An antibody Fv against cytochrome c oxidase subunit 6B-like protein new16

A surface that mixes large aromatic rings with charged side chains asks two things of a binder: it must cover the rings, and it must compensate any charge that it screens from water. This was the problem at a mostly helical site on cytochrome c oxidase subunit 6B-like protein new16, from Microascales. All structures here were predicted, and every effect reflects a computed assessment of the interface rather than a measurement.

Target sequence: MGLFGSSKEETRREAVRSGSAVPTRSERLLCWAARDAYFACLDANNIVNAHAEAAAAAAKCPAESKEFERDCARQWVKYFKDWRVADDARRKRIEKLEKEGAEPINLAVRPVN

Starting Fv: VH: EVQLQESGAELMKPGASVKISCKATGYSIGINSMEWIKQRPGHSLEWIGEINPGLGLTYYNEKVKGKVTFTADASSNTAYMQLSSLTSEDSAVYYCAREYLGDSYWGQGTTLTVSS VL: DIELTQSPATLSVTPGDSVSLSCRASQSVGNHLHWYQQKSHESPRLLIKYASTLASGIPSRFSGSGSGTDFTLSINSVETEDFGVYFCQQDKSDLLTFGGGTKLDIK

Co-folded model of the target and the binder:
Amino acid sequence: MGLFGSSKEETRREAVRSGSAVPTRSERLLCWAARDAYFACLDANNIVNAHAEAAAAAAKCPAESKEFERDCARQWVKYFKDWRVADDARRKRIEKLEKEGAEPINLAVRPVN
Amino acid sequence: EVQLQESGAELMKPGASVKISCKATGYSIGINSMEWIKQRPGHSLEWIGEINPGLGLTYYNEKVKGKVTFTADASSNTAYMQLSSLTSEDSAVYYCAREYLGDSYWGQGTTLTVSS
Amino acid sequence: DIELTQSPATLSVTPGDSVSLSCRASQSVGNHLHWYQQKSHESPRLLIKYASTLASGIPSRFSGSGSGTDFTLSINSVETEDFGVYFCQQDKSDLLTFGGGTKLDIK
């Protein structure tokens, strides 16, 4: 329920969001769950870059965005959104190389000799 | 589909060090925690700790602090656990695992044998 | 450390029997208690999460109950593929711990 100590709970939540408190395992799990729900909503709406498409993300995924920002440190929210963009770019780059006949098991550098 | 592939079995001498790898597919170690678990023959499972590489977070069971070091390579999507100063008590199967709110994925286990 | 005590250590049954396995925590874990099955030479497999929720792909003959300190895994009509070791695990604390296991053997 959480009605007991709602002011105390808000203080703790802000401490975690600001980074002044190290989140517990339970708090990290809530953050991971909220992140994944937000990303699933972005996927459903074909949004990759939540910073560049902030208006669309806010319009399409308002509840998910609120929960994500509530349950995670602000720096983690930024990191996860940035990661999503980098991961999408990496996946598209790999797909392009595979269509061009590259050997996927050795996307590492091959000897030039 | 999430899969975790661990490195192969190791036979080591006391006092040596070993590095066990866990390569993930279908999930990114860049944003998810990875757990490490030890199981000695005839014993239960023992949590060693967890790493979240992208956030720079590591948590060790106090009982193994100084014995174990977690690292990761985001570019290869691979996590590592190094054990140092090996003794026979380190002989076990070591698992990497991702426990996530509704799913649990485990590596196949790496058998480490430390023999004199 | 939150200690988890499982009983019995070994349970011998005939396929078709129904069984209950016990896990007792040294202090309350709320519903943060999970059950795993481990067959010989395999990795553990999640059966029950949060005391009573069946994990994806797990047959309905498995069920979990309890909260706080006393937890039960029940298997209705044991099948031959169910033999193995069953562990409880808590993640209420930042230090994850497992029970000692219950081995389910064929009689």
């Amino acid at each position: 329920m959480g009605l007991f100590g709602s002011s105390k709970e808000e203080t703790r939540r802000e401490a975690v969001r600001s980074g002044s408190a190290v989140p517990t395992r339970s708090e990290r799990l809530l953050c991971w769950a909220a992140r994944d729900a937000y990303f699933a909503c972005l996927d459903a709406n074909n949004i990759v870059n939540a910073h560049a498409e902030a208006a669309a993300a806010a319009a399409k995924c308002p509840a998910e965005s609120k929960e994500f920002e509530r349950d995670c440190a602000r720096q983690w929210v930024k990191y996860f959104k940035d990661w999503r963009v980098a991961d999408d770019a990496r996946r598209k780059r790999i797909e392009k190389l595979e269509k061009e006949g590259a050997e996927p098991i050795n996307l590492a550098v091959r000897p030039v000799n | 589909e999430v899969q975790l592939q661990e490195s192969g079995a190791e036979l080591m001498k006391p006092g040596a060090s070993v590095k066990i790898s866990c390569k993930a597919t279908g999930y990114s170690i860049g944003i998810n925690s990875m757990e490490w678990i030890k199981q000695r023959p005839g014993h239960s499972l023992e949590w060693i700790g967890e790493i979240n590489p992208g956030l720079g977070l590591t948590y060790y069971n106090e009982k193994v602090k100084g014995k174990v070091t977690f690292t990761a390579d985001a570019s290869s999507n691979t996590a590592y656990m190094q054990l140092s100063s090996l003794t026979s008590e380190d002989s076990a199967v070591y698992y990497c695992a991702r426990e996530y709110l509704g799913d649990s994925y485990w590596g196949q286990g790496t058998t480490l044998t430390v023999s004199s | 450390d939150i200690e988890l005590t499982q009983s019995p250590a070994t349970l011998s049954v005939t396929p078709g029997d129904s069984v209950s396995l016990s896990c007792r925590a040294s202090q309350s874990v709320g519903n943060h208690l999970h059950w795993y099955q481990q067959k010989s030479h395999e990795s553990p497999r999640l059966l029950i999460k949060y005391a009573s929720t069946l994990a994806s792909g797990i047959p309905s003959r498995f069920s979990g109950s309890g909260s706080g300190t006393d937890f039960t895994l029940s298997i209705n009509s044991v099948e031959t593929e169910d033999f193995g070791v069953y562990f409880c695990q808590q993640d209420k604390s930042d230090l994850l711990t497992f029970g000692g296991g219950t081995k389910l053997d064929i009689k």

Binder residues carry H: for the heavy chain or L: for the light chain, and target residues have no prefix. Numbering is sequential along each chain. Each variant was made from the working design, the best one up to that point.

With H:Leu55Asp, H:Tyr59Phe and L:Leu96Asn, the predicted interaction suffered badly. H:Leu55 in CDR-H2 had nestled among Trp32, Trp76, Tyr79 and Phe80, while H:Tyr59 lay against Arg28 and L:Leu96 against Arg25. The variant could not be placed reliably, so its contacts were unknown. A carboxylate would be costly to bury among those rings, but no single change could be blamed.

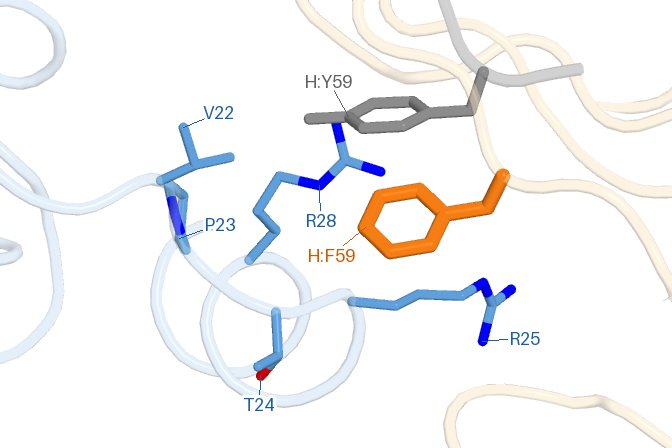
H:Tyr59Phe near Arg25 and Arg28, with the old side chain gray, the new one orange and target residues blue. The close-ups each come from a single predicted structure, whose polar contacts are dashed; some don't hold up in repeat predictions, and the text doesn't count them.

With H:Asn32Tyr in place, the binder was predicted to outbind the working design, and the change was kept. This CDR-H1 position traded a hydrogen bond to Arg35 for glancing contact with Trp32 and Arg35. The benefit probably arose elsewhere: H:Arg98 no longer sat near the like charge of Arg35, H:Asn52 met Trp32, H:Tyr100 reached Leu29, and H:Tyr59 hydrogen-bonded to Arg28.

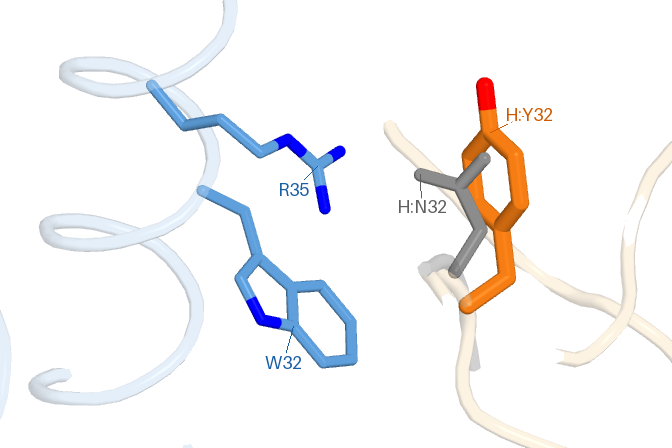
H:Asn32Tyr beside Trp32 and Arg35.

For H:Leu55Tyr, the prediction was much weaker binding. The leucine had touched Trp76, Tyr79 and Phe80, whereas the tyrosine lay against Arg28, Trp32 and Trp76. H:Leu57 also lost Trp76, although L:Ser93 gained a backbone hydrogen bond to Arg25. The longer, flatter side chain apparently could not occupy the leucine's niche.

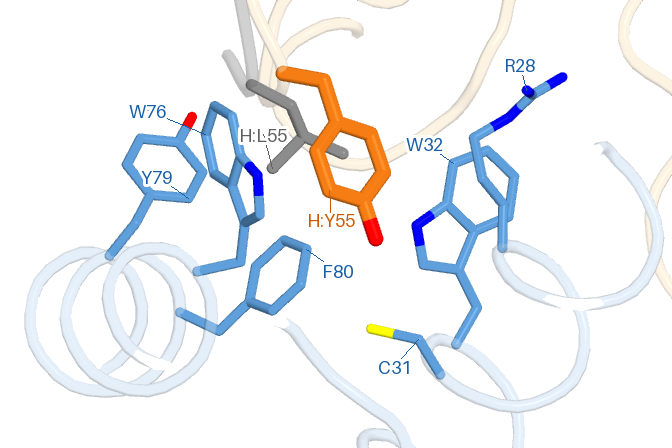
H:Leu55Tyr with Arg28, Trp32, Trp76, Tyr79 and Phe80.

The binder bearing H:Leu57Tyr was modelled as engaging the target far less tightly than the working design. Either side chain at this CDR-H2 position rested on Trp76, but the binder shifted and H:Asn52 lost Trp32. Making room for the ring may have disturbed the neighboring fit.

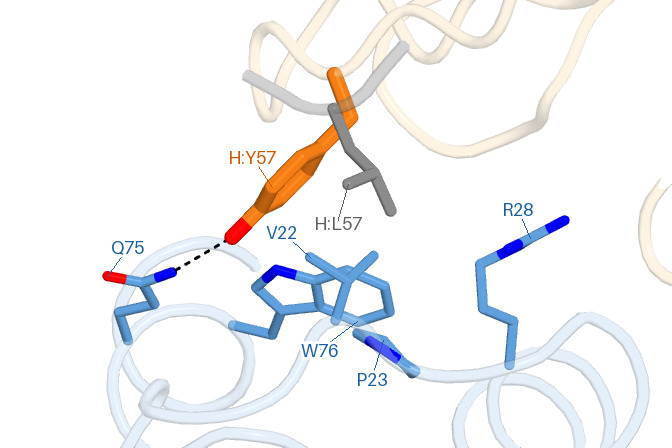
H:Leu57Tyr near Val22, Pro23, Arg28 and Trp76.

Taken together, H:Tyr32Asp and H:Asn52Phe appeared to disfavor binding in the prediction. The aspartate lay against Trp32, while position 52 in CDR-H2 left that ring for Val22, Pro23, Arg28 and Trp76. The binder moved and, despite some new contacts, CDR-H1 lost its hydrogen bonds to Trp83, Tyr79 and Arg35, which plausibly outweighed the added packing.

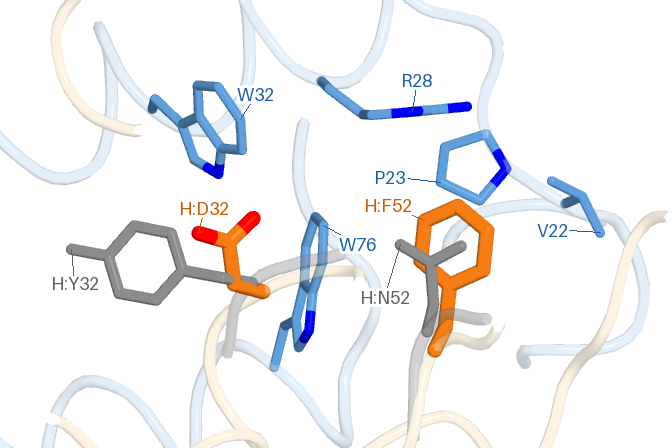
H:Asn52Phe and H:Tyr32Asp near Val22, Pro23, Arg28, Trp32 and Trp76, with the old binder laid onto the new pose.

The computed interaction between the target and the H:Ser33Val variant suffered. In CDR-H1, valine retained the serine's contact with Trp32 and added Arg28. However, H:Asn52 lost Trp32, H:Leu55 lost Phe80, and H:Tyr59 lost its hydrogen bond to Arg28. Valine perhaps offered too little surface to repay that disruption.

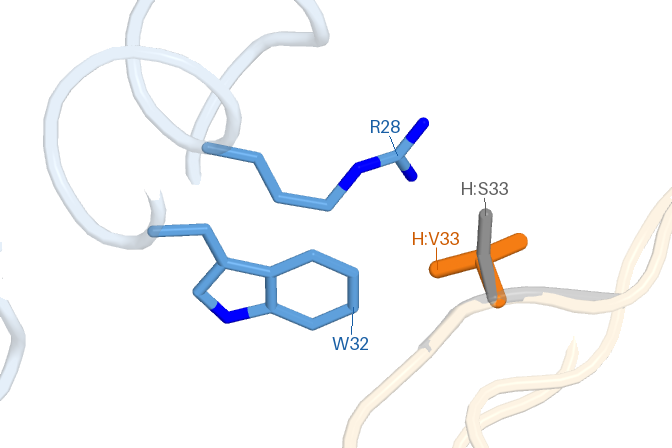
H:Ser33Val beside Arg28 and Trp32.

With H:Ser33Phe, H:Asn52Phe and H:Tyr100His in place, the binder was expected to outbind the working design, and all three were carried forward. Where the small polar residues had touched only Trp32, H:Phe33 spanned Arg28 and Trp32, and H:Phe52 spanned Trp32 and Phe80. In CDR-H3, histidine preserved the tyrosine's packing against Trp32 and hydrogen bond to Asp36, but gave up Leu29 and a bond to the Trp32 backbone.

The binder shifted, gaining a backbone hydrogen bond from L:Ser93 to Arg25 and losing, among other contacts, the H:Glu35 salt bridge to that arginine. Phenyl rings suit both an indole and the flat face of an arginine, so enclosing Trp32 may have paid for the losses, though the three contributions could not be separated.

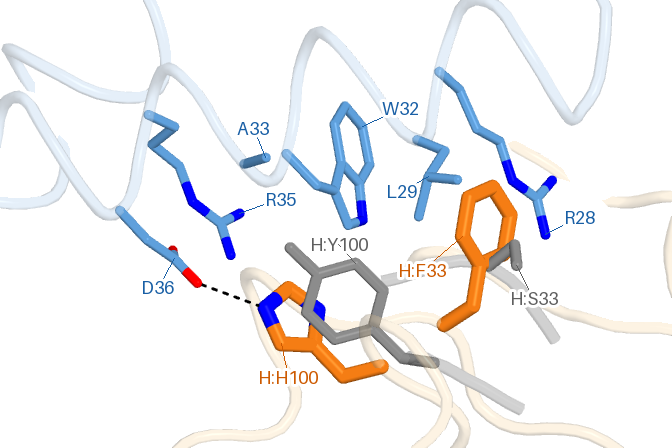
H:Tyr100His and H:Ser33Phe with Arg28, Leu29, Trp32 and Asp36.

For H:Gly54Ser, H:Leu101Lys and H:Tyr105Phe, the prediction was sharply reduced binding. Serine hydrogen-bonded to Tyr79, which the glycine had only grazed. In CDR-H3, lysine abandoned the leucine's contacts with Trp32 and Ala33, and position 105 stayed off the target. The binder shifted, and H:Gly30 and H:Ile31 lost Tyr79. Putting a charge at a nonpolar contact was one plausible cause, and new polar bonds elsewhere did not rescue the variant.

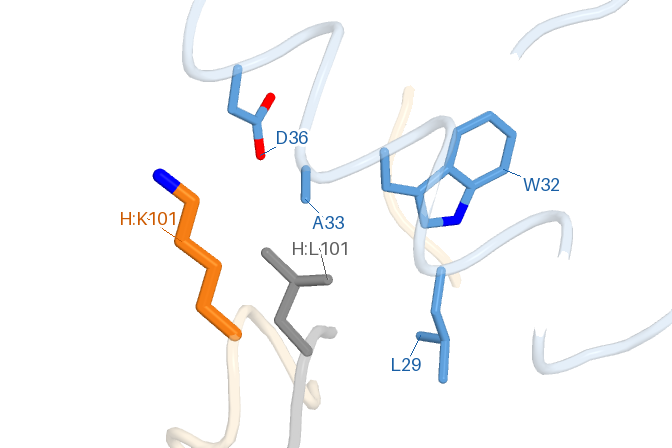
H:Leu101Lys near Leu29, Trp32, Ala33 and Asp36.

The binder bearing H:Ile29Val was predicted to engage the target about as tightly as the working design. Neither residue at this CDR-H1 position made lasting contact with the target, so the missing carbon presumably mattered little. Isoleucine was retained.

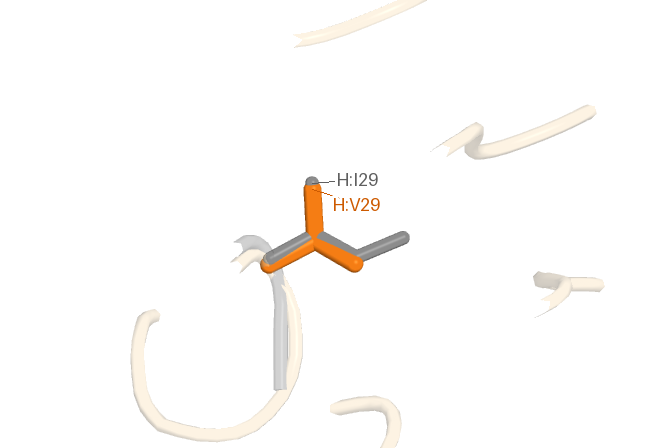
H:Ile29Val, with no target residue close enough to be drawn.

Taken on its own, H:Gly30Leu appeared to favor binding in the model, and it joined the working design. The backbone hydrogen bond to Tyr79 survived, and the new side chain reached Trp83, although H:Ile31 lost touch with Tyr79. Covering more of the indole with a nonpolar group was the likely gain.

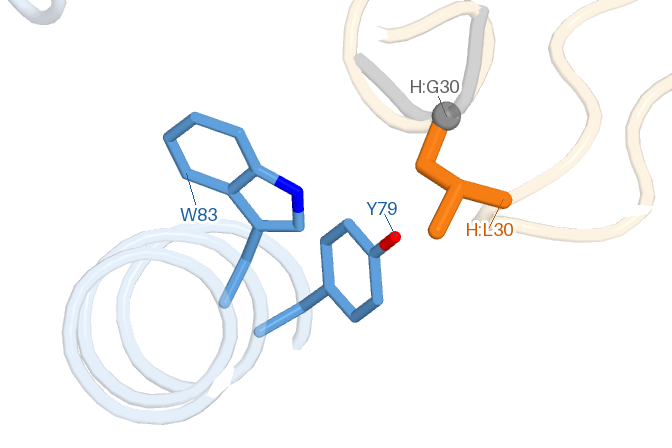
H:Gly30Leu beside Tyr79 and Trp83.

With H:Ile31Ser, the modelled interaction suffered greatly. Isoleucine had pressed against Arg35, Phe80 and Trp83; serine kept only Trp83 and the backbone hydrogen bond to Arg35. H:Ser28 also lost its hydrogen bond to Trp83, and H:Leu101 lost Trp32. A small hydroxyl side chain seemed a poor filler for this aromatic corner.

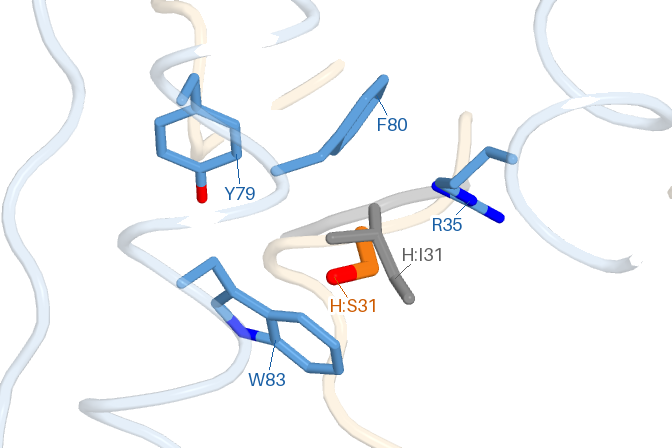
H:Ile31Ser with Arg35, Tyr79, Phe80 and Trp83.

With H:Thr58Ile and H:Glu99Phe in place, the binder was computed to outbind the working design, and both were adopted. Neither position, in CDR-H2 and CDR-H3 respectively, touched the target consistently before or after. The contacts did not explain the gain or show which change mattered.

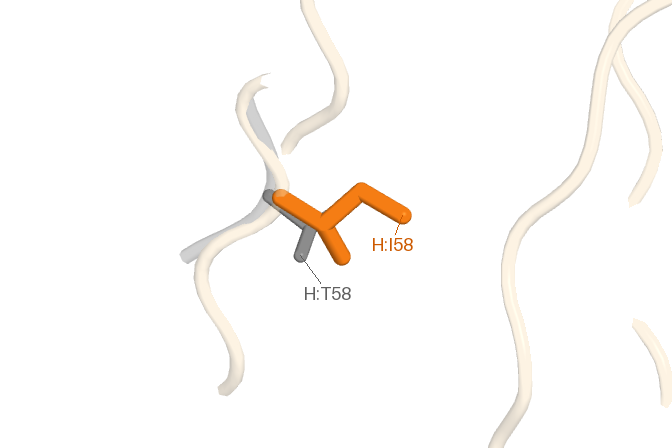
H:Thr58Ile, with no target residue near enough to show.

For H:Glu50Ser, the prediction was a large loss of binding. This CDR-H2 glutamate had formed salt bridges with Arg25 and Arg28, whereas serine merely brushed Arg25. H:Glu35 regained its bridge to Arg25, and H:Ser28 lost its hydrogen bond to Trp83. A carboxylate serving both arginines was apparently hard to replace.

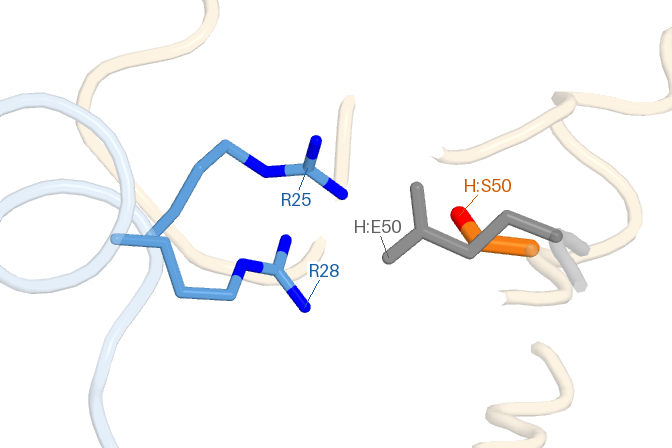
H:Glu50Ser beside Arg25 and Arg28.

The binder bearing H:Ile31Val and H:Phe33Tyr was expected to hold the target less tightly than the working design. Valine kept the backbone bond to Arg35 and the contacts with Phe80 and Trp83, tyrosine kept Arg28 and Trp32, and H:Phe52 even added Tyr79. Nothing in these contacts accounted for the decline.

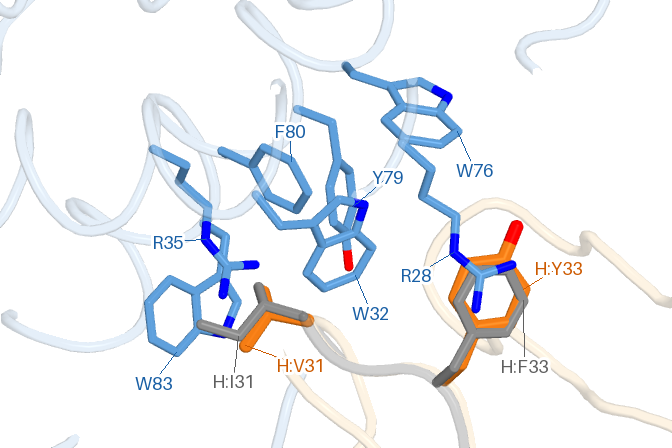
H:Ile31Val and H:Phe33Tyr with Arg28, Trp32, Arg35, Phe80 and Trp83.

Taken together, H:Leu55Trp, H:His100Trp and L:Tyr50Asp strongly disfavored predicted binding. Previously, H:Leu55 had met Trp76 and Tyr79, H:His100 had engaged Trp32 and Asp36, and L:Tyr50 in CDR-L2 had skimmed Leu29. No trustworthy arrangement emerged for the variant, so crowding by the two indoles remained a guess.

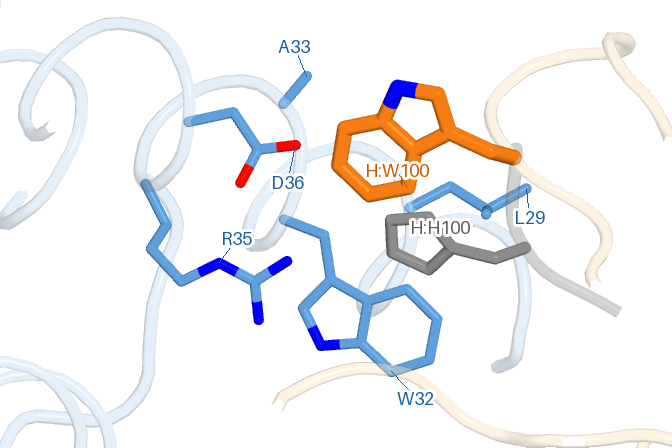
H:His100Trp near Leu29, Trp32, Arg35 and Asp36.

The predicted interaction between the target and the variant with H:Leu30Gly and H:Ile31Thr suffered. Both backbone hydrogen bonds persisted, and threonine still touched Phe80 and Trp83. Trp83, however, lost its contact with position 30 and its hydrogen bond with H:Ser28. Undoing the earlier leucine gain probably contributed, while the threonine's share was unresolved.

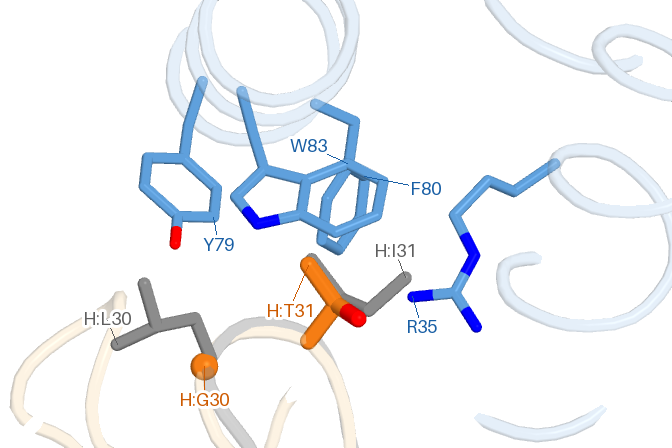
H:Ile31Thr and H:Leu30Gly with Arg35, Tyr79, Phe80 and Trp83.

With H:Phe52Pro in place, the binder was modelled as falling far short of the working design. The phenyl ring had bridged Trp32 and Phe80, but proline made no persistent contact. The binder shifted, and although H:Pro53 reached Trp76, both H:Leu55 and H:Leu57 lost that ring, and H:Leu55 also lost Tyr79. Consecutive prolines may have reshaped CDR-H2, compounding the loss of the phenyl group.

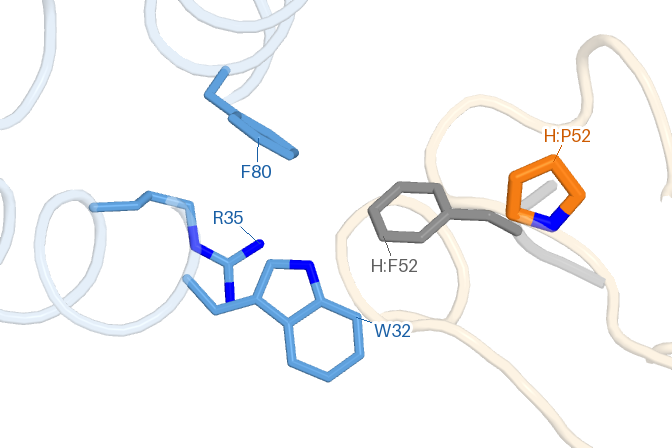
H:Phe52Pro near Trp32, Arg35 and Phe80.

For H:Ile31Asn and L:Asp94Ile, the prediction was greatly weakened binding. Asparagine stayed against Phe80 and Trp83, but exchanged the backbone hydrogen bond to Arg35 for one to Trp32 and also bonded to Tyr79. In CDR-L3, isoleucine kept the position's own backbone bond to Arg25 but lost the aspartate's side-chain bond to that residue's backbone. H:Ser28 lost its bond to Trp83, while H:Glu35 bridged to Arg25. Burying an amide among the rings, removing the aspartate, or both could have been responsible.

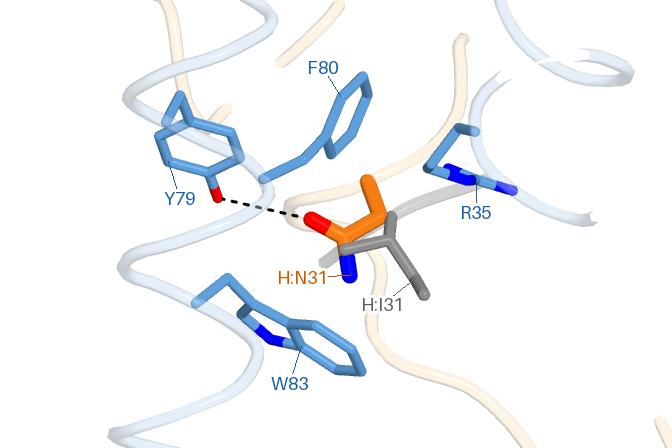
H:Ile31Asn with Arg35, Tyr79, Phe80 and Trp83.

The best design overall carried H:Gly30Leu, H:Asn32Tyr, H:Ser33Phe, H:Asn52Phe, H:Thr58Ile, H:Glu99Phe and H:Tyr100His, with the light chain unchanged. It was predicted to bind far better than the starting Fv, and its interface was modelled with confidence.

Final Fv: VH: EVQLQESGAELMKPGASVKISCKATGYSILIYFMEWIKQRPGHSLEWIGEIFPGLGLIYYNEKVKGKVTFTADASSNTAYMQLSSLTSEDSAVYYCARFHLGDSYWGQGTTLTVSS VL: DIELTQSPATLSVTPGDSVSLSCRASQSVGNHLHWYQQKSHESPRLLIKYASTLASGIPSRFSGSGSGTDFTLSINSVETEDFGVYFCQQDKSDLLTFGGGTKLDIK

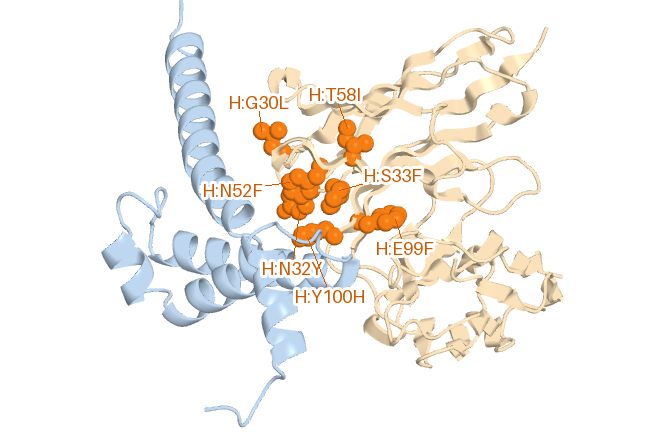
The whole final complex, with the target pale blue, the binder pale orange and side chains that differ from the start as orange spheres.

The predictions favored a closely fitted nonpolar cover for the target's rings. Aliphatic side chains served at H:Leu30 against Trp83, H:Ile31 against Phe80 and Trp83, H:Leu55 against Trp76 and Tyr79, and H:Leu57 against Trp76. The rings of H:Phe33, H:Phe52 and H:His100, favored as a set, surrounded Trp32, while H:Leu101 covered Leu29 and Ala33. H:Tyr32 and the pair H:Ile58 and H:Phe99 were favored despite little or no direct contact.

They also favored well-placed polar partners, most clearly an acid at H:Glu50 for Arg25 and Arg28. Hydrogen bonds from H:His100 to Asp36, H:Ser28 to Trp83, L:Ser93 and L:Asp94 to Arg25, and the CDR-H1 backbone to Arg35 and Tyr79 completed the interface. Single changes argued against tyrosine in place of H:Leu55 or H:Leu57, serine in place of H:Ile31 or H:Glu50, valine at H:33 and proline at H:52. Charges at H:55 and H:101 looked unfavorable too, but were tried only alongside other changes. A new contact was often a poor bargain in these predictions when it displaced established packing or hydrogen bonds.